# Side-chain swaps in a minibinder against Replication factor A protein 3

A phenylalanine one residue from the C terminus is the landmark of this site on Replication factor A protein 3 from the Elliptochloris clade. It lies in a hydrophobic patch with an isoleucine and two leucines, and charged residues sit nearby. The starting design, a 68-residue minibinder, meets this surface with its first two helices and the loop between them. All structures and binding outcomes here are computed rather than measured.

Target sequence: MALSTPDPRVNFSLLERFVGQRVCLVGRVEDTASNFATVLAADGGKVKVKLSRPADFDSSFVEFIGTVDAPNQITEIDRTSFGNTFELSTYNELCKLSCGEHGVIFA

Starting binder: MLRRYFRRLRRLLRRLRRRFKRDPESLQRQYEVYKEVYEKLEEADDSGDPDYFEEIFDILEEVLEELQ

In silico complex, binder last:
Amino acid sequence: MALSTPDPRVNFSLLERFVGQRVCLVGRVEDTASNFATVLAADGGKVKVKLSRPADFDSSFVEFIGTVDAPNQITEIDRTSFGNTFELSTYNELCKLSCGEHGVIFA
Amino acid sequence: MLRRYFRRLRRLLRRLRRRFKRDPESLQRQYEVYKEVYEKLEEADDSGDPDYFEEIFDILEEVLEELQ
């Protein structure tokens, strides 16, 4: 049965499950170039984000909606600023709950 | 029988997900709710007692009211 997955919340290790699908990734922007950002995911992996807009980030922590291109890369659809103080460890636990044994229910 | 419980649970969680905003405070609250639901689902699995589903439903209805 196909899962209803409007924007599954992911960390780095989960990306490989969602190649070709739209995901929601929260992380810390650590480096930027004109077309890409390096984003530290909640489990410590670094995600290459292909930007759809200029790299004008308002804050260190950003929520991305994007399509997973590869186990380490997403293409941005949208972004939302999450400020300069955010607890990635809490987000990582949410990702684990959402994709664990009962993930179909939380989706 | 358990399918009815899971169907209602999914419906409530979908309603809840639509009401959470996409901001840090809402993510913290969402985590707390999901964690409690997960823990009670584990209790239901371990015990076979469907009353844990009623507890979950009460929690979710209260949170839905909170997020209006």

Each design is built on the best one so far, the working design, and compared with it. Residues belong to the binder unless marked as the target's.

## p.Arg10Asn + p.Pro24Phe + p.Tyr34Trp

These three swaps are predicted to impair binding severely. In the starting design, Arg10 in helix 1 rests on target Ile105. In helix 2, Pro24 meets target Phe82 and Phe86, and Tyr34 meets target Leu94 and Phe106. The variant cannot be placed reliably on the target. Two bulkier rings may crowd the interface, but no single swap can be blamed.

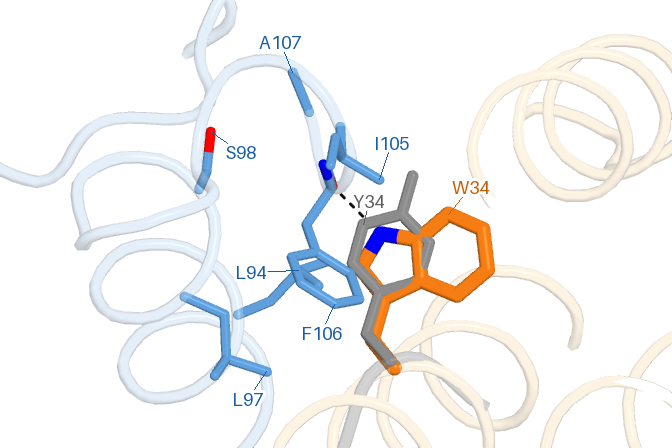
The p.Tyr34Trp swap, with the old side chain gray, the new one orange, and target residues including Leu94 and Phe106 blue. In every panel, a dashed line is a polar contact in that particular model; the text counts only contacts that most of the models share.

## p.Arg22Pro

Proline at loop position 22 is inferior by the score. Arg22 forms salt bridges with target Asp7 and Glu63 and lies against target Ile65, whereas proline only grazes target Glu63, Thr80 and Phe82. In this background, losing the charge pairs probably outweighs any relief from repulsion by nearby target Arg9.

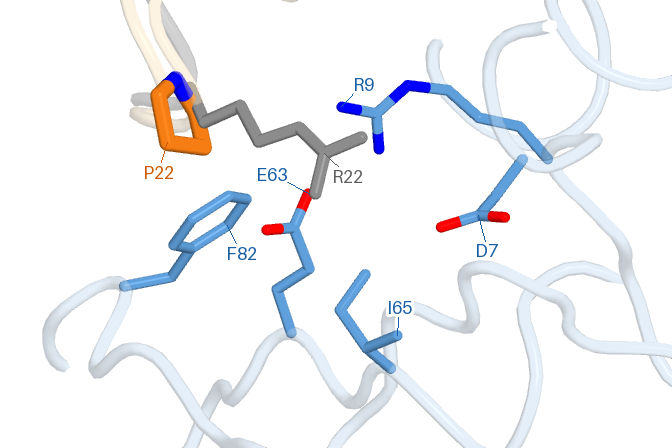
The p.Arg22Pro swap beside target Asp7, Arg9, Glu63 and Ile65.

## p.Pro24Asn + p.Tyr31Phe

This pair in helix 2 is predicted to be damaging. Asn24 gains a hydrogen bond to the backbone of target Thr85 and stays on target Phe86, but leaves target Phe82. Phe31 keeps tyrosine's contacts with target Thr90, Glu93 and Leu94 while losing target Leu97. Either loss of hydrophobic packing could matter.

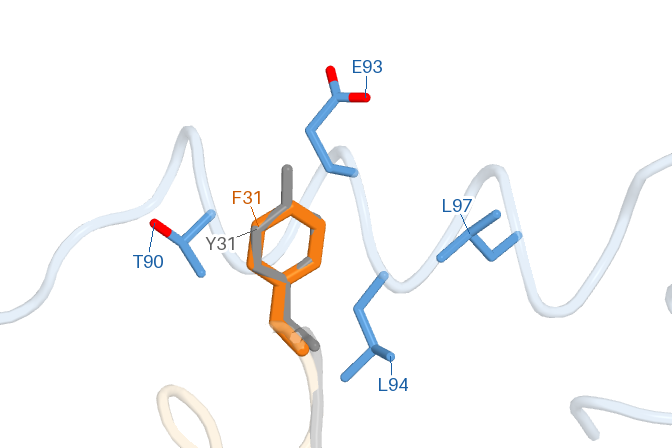
The p.Tyr31Phe swap with target Thr90, Glu93, Leu94 and Leu97.

## p.Tyr31Phe

On its own, p.Tyr31Phe is predicted to impair binding. The ring touches the same target residues as before, including Leu97, though Arg22 no longer packs against target Glu63. The hydroxyl appears useful, but the contacts do not show why.

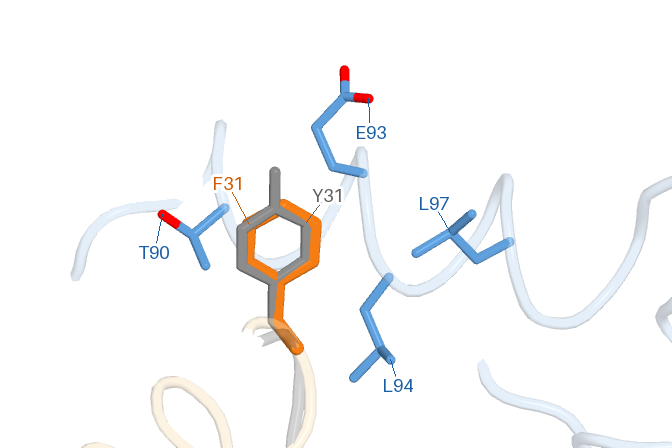
Target Thr90, Glu93, Leu94 and Leu97 around p.Tyr31Phe.

## p.Gln30Glu + p.Asp45Lys

Together, these helix 2 swaps are predicted to improve binding greatly, and both enter the working design. Gln30 simply lies against target Leu94. Glutamate, nearly the same shape, keeps that contact and adds a salt bridge with target Arg9. Asp45 only brushes target His102, and Lys45 has no lasting partner in this model.

Helix 1 contacts change too: Arg14 reaches target Pro6, while Leu9 and Leu13 leave target Ile105. The new salt bridge is the likeliest source of the gain, although neither swap is tested alone.

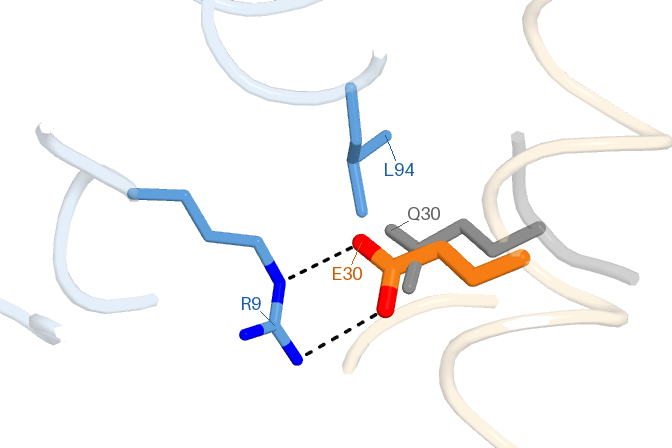
The p.Gln30Glu swap next to target Arg9 and Leu94.

## p.Phe6Glu + p.Tyr34Phe + p.Tyr38Phe

By the score, this combination is far inferior, and it yields no trustworthy complex. In the working design, Phe6 in helix 1 skims target Ile105, and Tyr34 and Tyr38 both cover target Leu97 and Phe106. A charge beside that greasy patch could be costly, as could the missing hydroxyls.

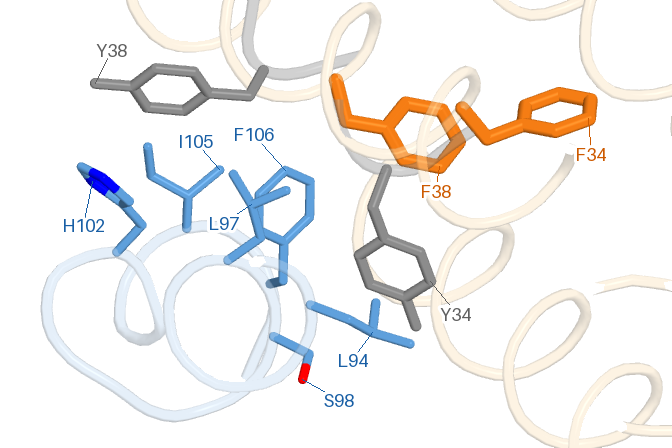
The p.Tyr34Phe + p.Tyr38Phe swaps, laid onto the earlier design's pose, near target Leu94, Leu97, His102 and Phe106.

## p.Phe6Asp + p.Arg22Leu + p.Pro24Ala

These swaps are predicted to be highly damaging. Arg22 now pairs with target Glu63 and Asp78 and hydrogen-bonds to target Thr80, which a leucine side chain cannot do. Alanine offers target Phe82 and Phe86 less surface than proline, and aspartate would bring a charge near target Ile105. With no dependable placement for the variant, all remain possible causes.

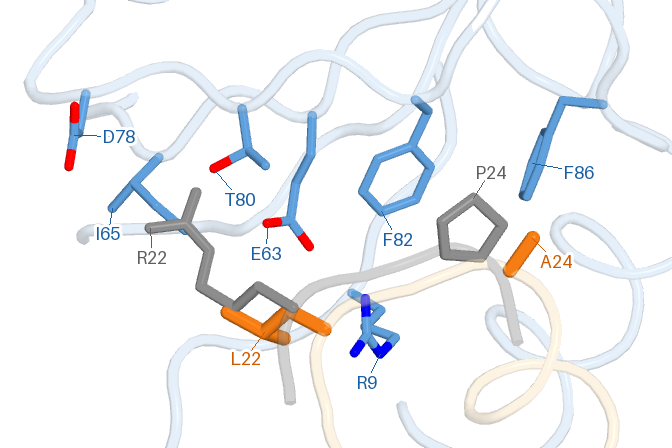
The p.Arg22Leu + p.Pro24Ala swaps with target Glu63, Asp78, Phe82 and Phe86.

## p.Arg10Ala + p.Arg14Tyr + p.Tyr31Arg

This trio is predicted to impair binding sharply. Beforehand, Arg10 lightly touches the target's C-terminal end, Arg14 rests on target Pro6, and Tyr31 lies along the target helix bearing Leu94 and Leu97. Arginine may suit those leucines poorly, but the variant's position is too uncertain to confirm it.

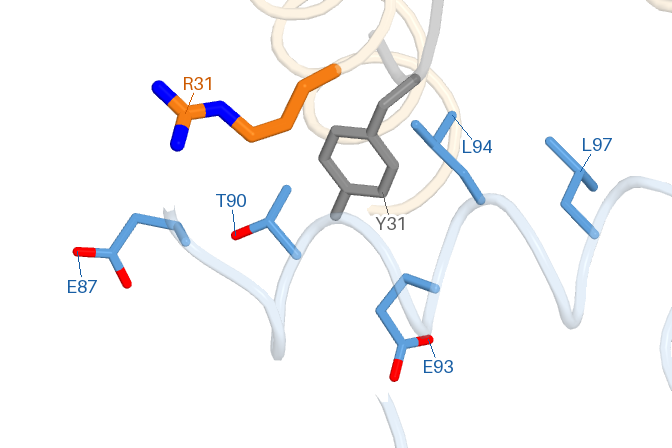
The p.Tyr31Arg swap near target Glu87, Glu93, Leu94 and Leu97.

## p.Arg29Leu + p.Tyr31Leu

The design with both leucines is far inferior by the score. Position 29 in helix 2 has no persistent target contact before or after. Leu31 retains target Thr90, Glu93 and Leu94 but loses target Leu97, presumably because it is shorter than tyrosine. A new salt bridge from Lys35 to target Glu93 does not rescue the design.

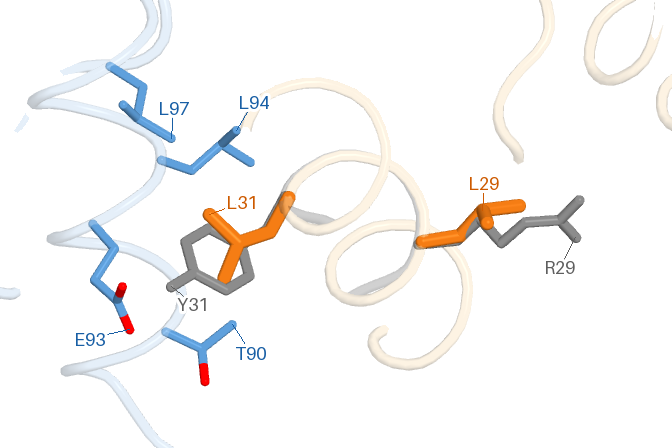
The p.Arg29Leu + p.Tyr31Leu swaps with target Thr90, Glu93, Leu94 and Leu97.

## p.Arg10Gln + p.Leu27Ile + p.Tyr38Ser

This set is predicted to be advantageous and is carried forward. Where Arg10 makes only glancing contact, Gln10 hydrogen-bonds to the backbone of target Val104 and Ala107, a natural job for an amide. Ile27 in helix 2 keeps leucine's contacts with target Phe86, Tyr91 and Leu94 and adds target Phe82, so its branching may fit this aromatic cluster better.

Ser38 gives up most of tyrosine's packing on target Leu97, His102, Ile105 and Phe106. Meanwhile, Leu9 and Leu13 return to target Ile105, and Leu41 meets target His102. The ring at 38 is dispensable in this combination, which does not show that serine itself helps.

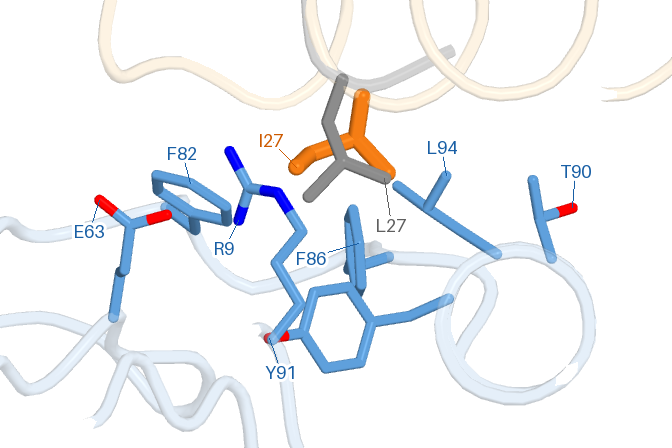
The p.Leu27Ile swap among target Phe82, Phe86, Tyr91 and Leu94.

## p.Tyr31Leu

Made alone, p.Tyr31Leu is predicted to be severely damaging. Leucine holds target Glu93 and Leu94 but loses target Thr90 and Leu97, and Glu30 stops packing against target Arg9. Tyrosine's long, flat side chain seems better able to span successive turns of the target helix.

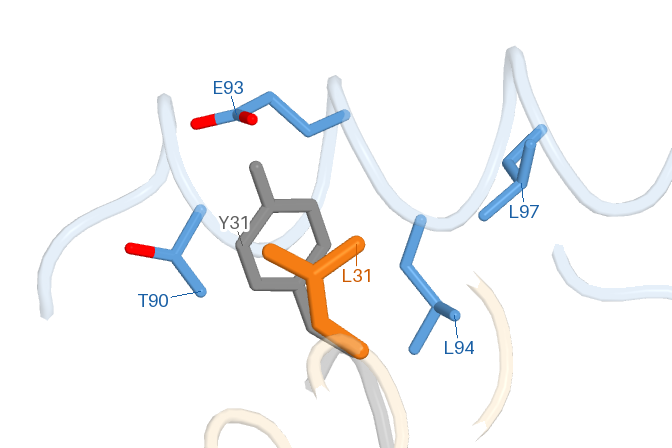
The p.Tyr31Leu swap facing target Thr90, Glu93, Leu94 and Leu97.

## p.Glu42Asn

Asparagine at position 42 is superior by the score and joins the working design. Glu42, late in helix 2, hydrogen-bonds to target His102 but sits close to the negative charge of target Glu101. Neutral asparagine keeps the hydrogen bond, so the gain plausibly comes from removing repulsion. Elsewhere, Arg15 picks up target Leu3.

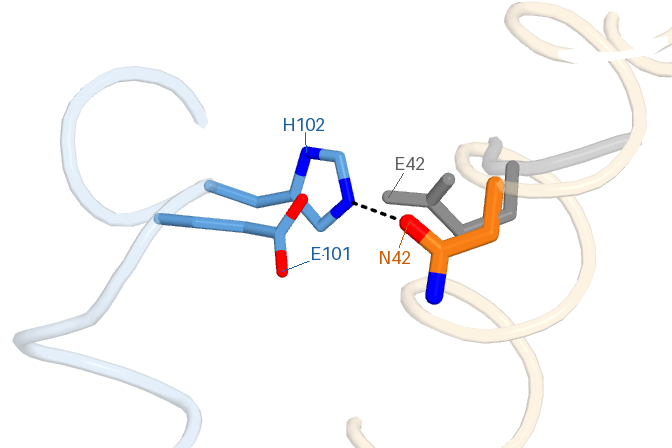
The p.Glu42Asn swap beside target Glu101 and His102.

## p.Leu13Val

Valine at position 13 in helix 1 is predicted to impair binding. Both side chains touch target Ile105 and Phe106, but the neighbours change. Gln10 loses its hydrogen bond to target Ala107 and Arg14 leaves target Leu3, although Arg17 gains hydrogen bonds to the target backbone. Valine, shorter and less suited to helices, may seat this helix differently.

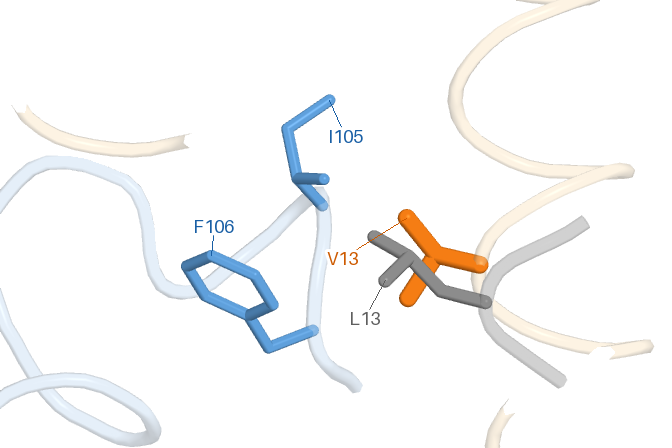
The p.Leu13Val swap against target Ile105 and Phe106.

## p.Tyr31Leu in the Asn42 background

With Asn42 present, p.Tyr31Leu is inferior by the score. Leucine again misses target Leu97, and Lys35 pairs with target Glu93. Gln10 and Arg14 also lose hydrogen bonds to target Ala107 and Leu3, respectively. The penalty is smaller than before, but short reach remains a reasonable explanation.

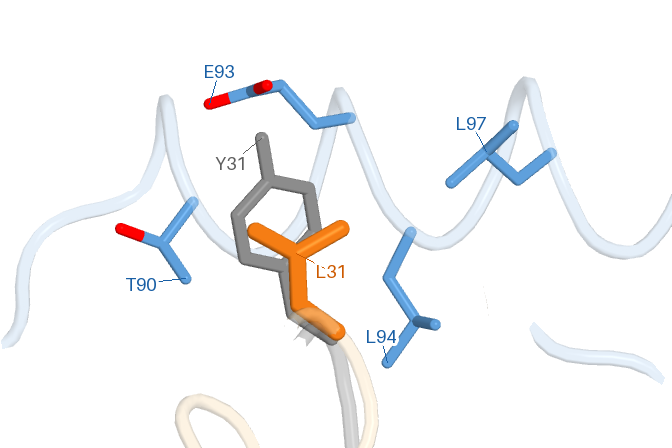
Target Thr90, Glu93, Leu94 and Leu97 alongside p.Tyr31Leu.

## p.Glu30Pro

Proline at position 30 is predicted to impair binding drastically, and no credible bound arrangement emerges. Glu30 lies on target Leu94 and forms a salt bridge with target Arg9. Proline lacks both the charge and the backbone NH that a helix relies on, so it may also distort helix 2.

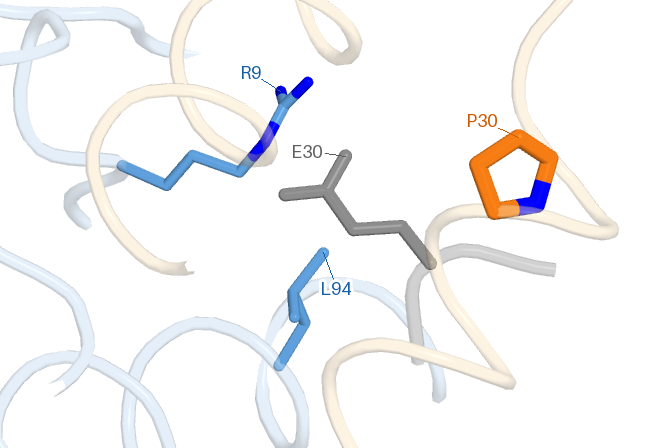
The p.Glu30Pro swap, laid onto the earlier design's pose, with target Arg9 and Leu94.

## p.Arg14Ile + p.Pro24Trp

These two swaps are predicted to be very damaging. Ile14 still touches target Leu3 and Pro6 but loses arginine's hydrogen bonds to the backbone of target Leu3 and Ala107. Trp24 keeps target Phe86 while trading target Phe82 for target Glu87 and Thr90, suggesting that it is too large for proline's niche. Either change could account for the drop.

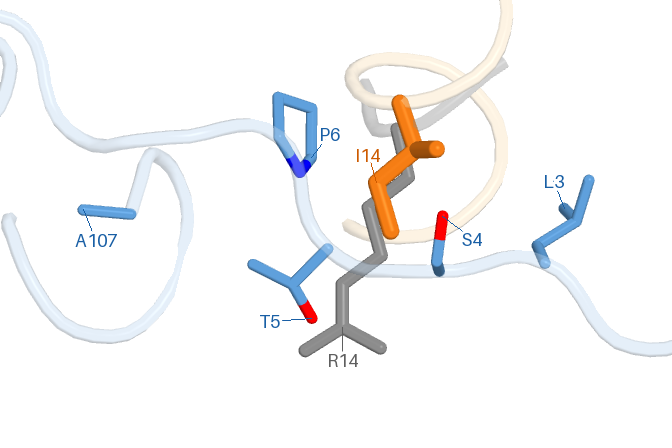
The p.Arg14Ile swap near target Leu3, Pro6 and Ala107.

## p.Arg22Pro + p.Tyr31Leu

By the score, this pairing is inferior. Pro22 rests on target Thr80 without arginine's hydrogen bond to it or its salt bridges to target Glu63 and Asp78. Leu31 loses target Thr90 and Leu97. Since p.Tyr31Leu alone is already inferior in this background, proline need not be adding to the cost.

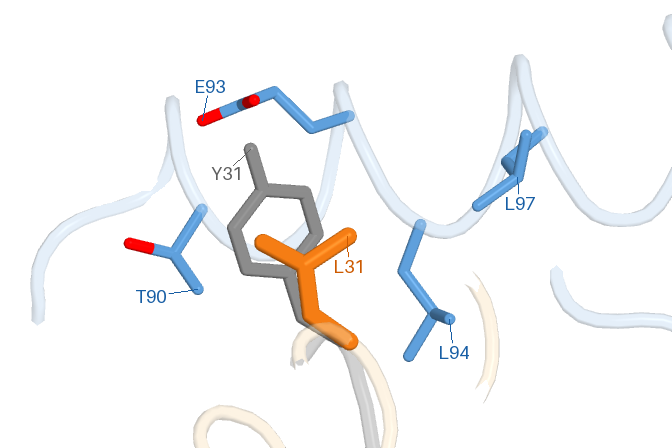
The p.Tyr31Leu swap beside target Thr90, Glu93, Leu94 and Leu97.

## p.Arg22Pro + p.Pro50Leu

This pair is predicted to be tolerated, with essentially no change, and the working design stays as it is. Pro22 again keeps only its packing on target Thr80. Position 50, in helix 3, makes no consistent target contact with either side chain. The contacts do not explain why the salt bridges can go: Leu50 may compensate, or this interface may depend less on the loop than the starting one does.

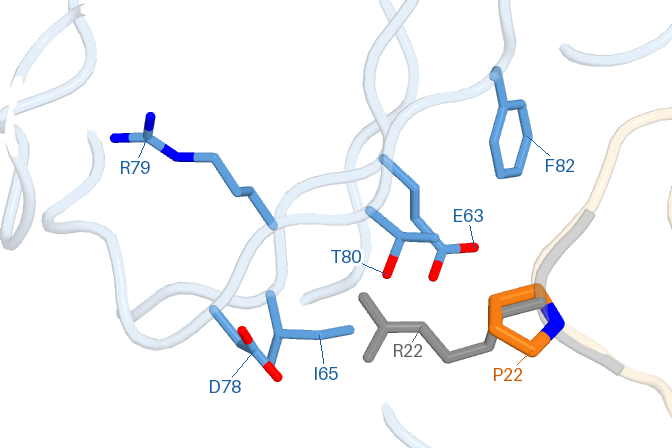
The p.Arg22Pro swap with target Glu63, Asp78 and Thr80.

## The final design and what the target wants

The best design overall is: MLRRYFRRLQRLLRRLRRRFKRDPESIQREYEVYKEVSEKLNEAKDSGDPDYFEEIFDILEEVLEELQ

It carries p.Arg10Gln + p.Leu27Ile + p.Gln30Glu + p.Tyr38Ser + p.Glu42Asn + p.Asp45Lys. It is far superior to the start by the score, and its interface is confidently predicted. In this model, Lys45 forms a salt bridge with target Glu101.

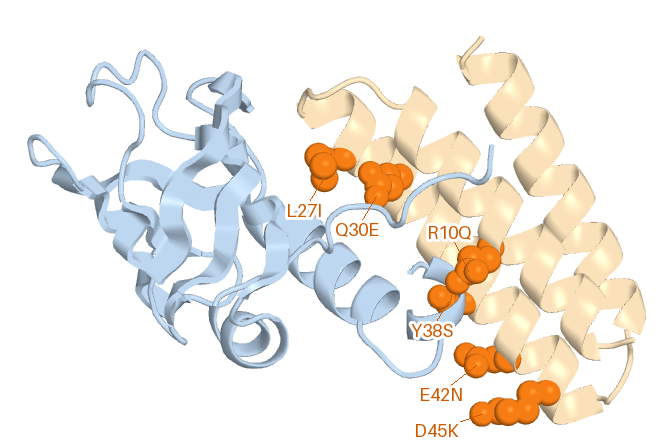
The whole final complex, with the target pale blue, the binder pale orange, and side chains that differ from the start as orange spheres.

The predictions favor a hydrophobic centre, with Leu13, Tyr34 and Val37 around target Phe106, and compact Pro24 and Ile27 against target Phe82 and Phe86. Single swaps give the clearest support to tyrosine over phenylalanine or leucine at 31, and to leucine over valine at 13.

Around that centre, they favor polar groups matched to their neighbours: glutamate at 30 for target Arg9, a neutral amide at 42 beside target Glu101 and His102, and hydrogen-bond donors at 10 and 14 for the backbone at the target's chain ends. Arg22 suits target Glu63 and Asp78, though its value depends on context, and position 38 can be small.

The predictions argue against shortening Tyr31 or Leu13, placing proline at 30, or setting an acid beside target Glu101. Large aromatics at 24 and acids at 6 also look unfavorable, although they appear only in combination with other swaps.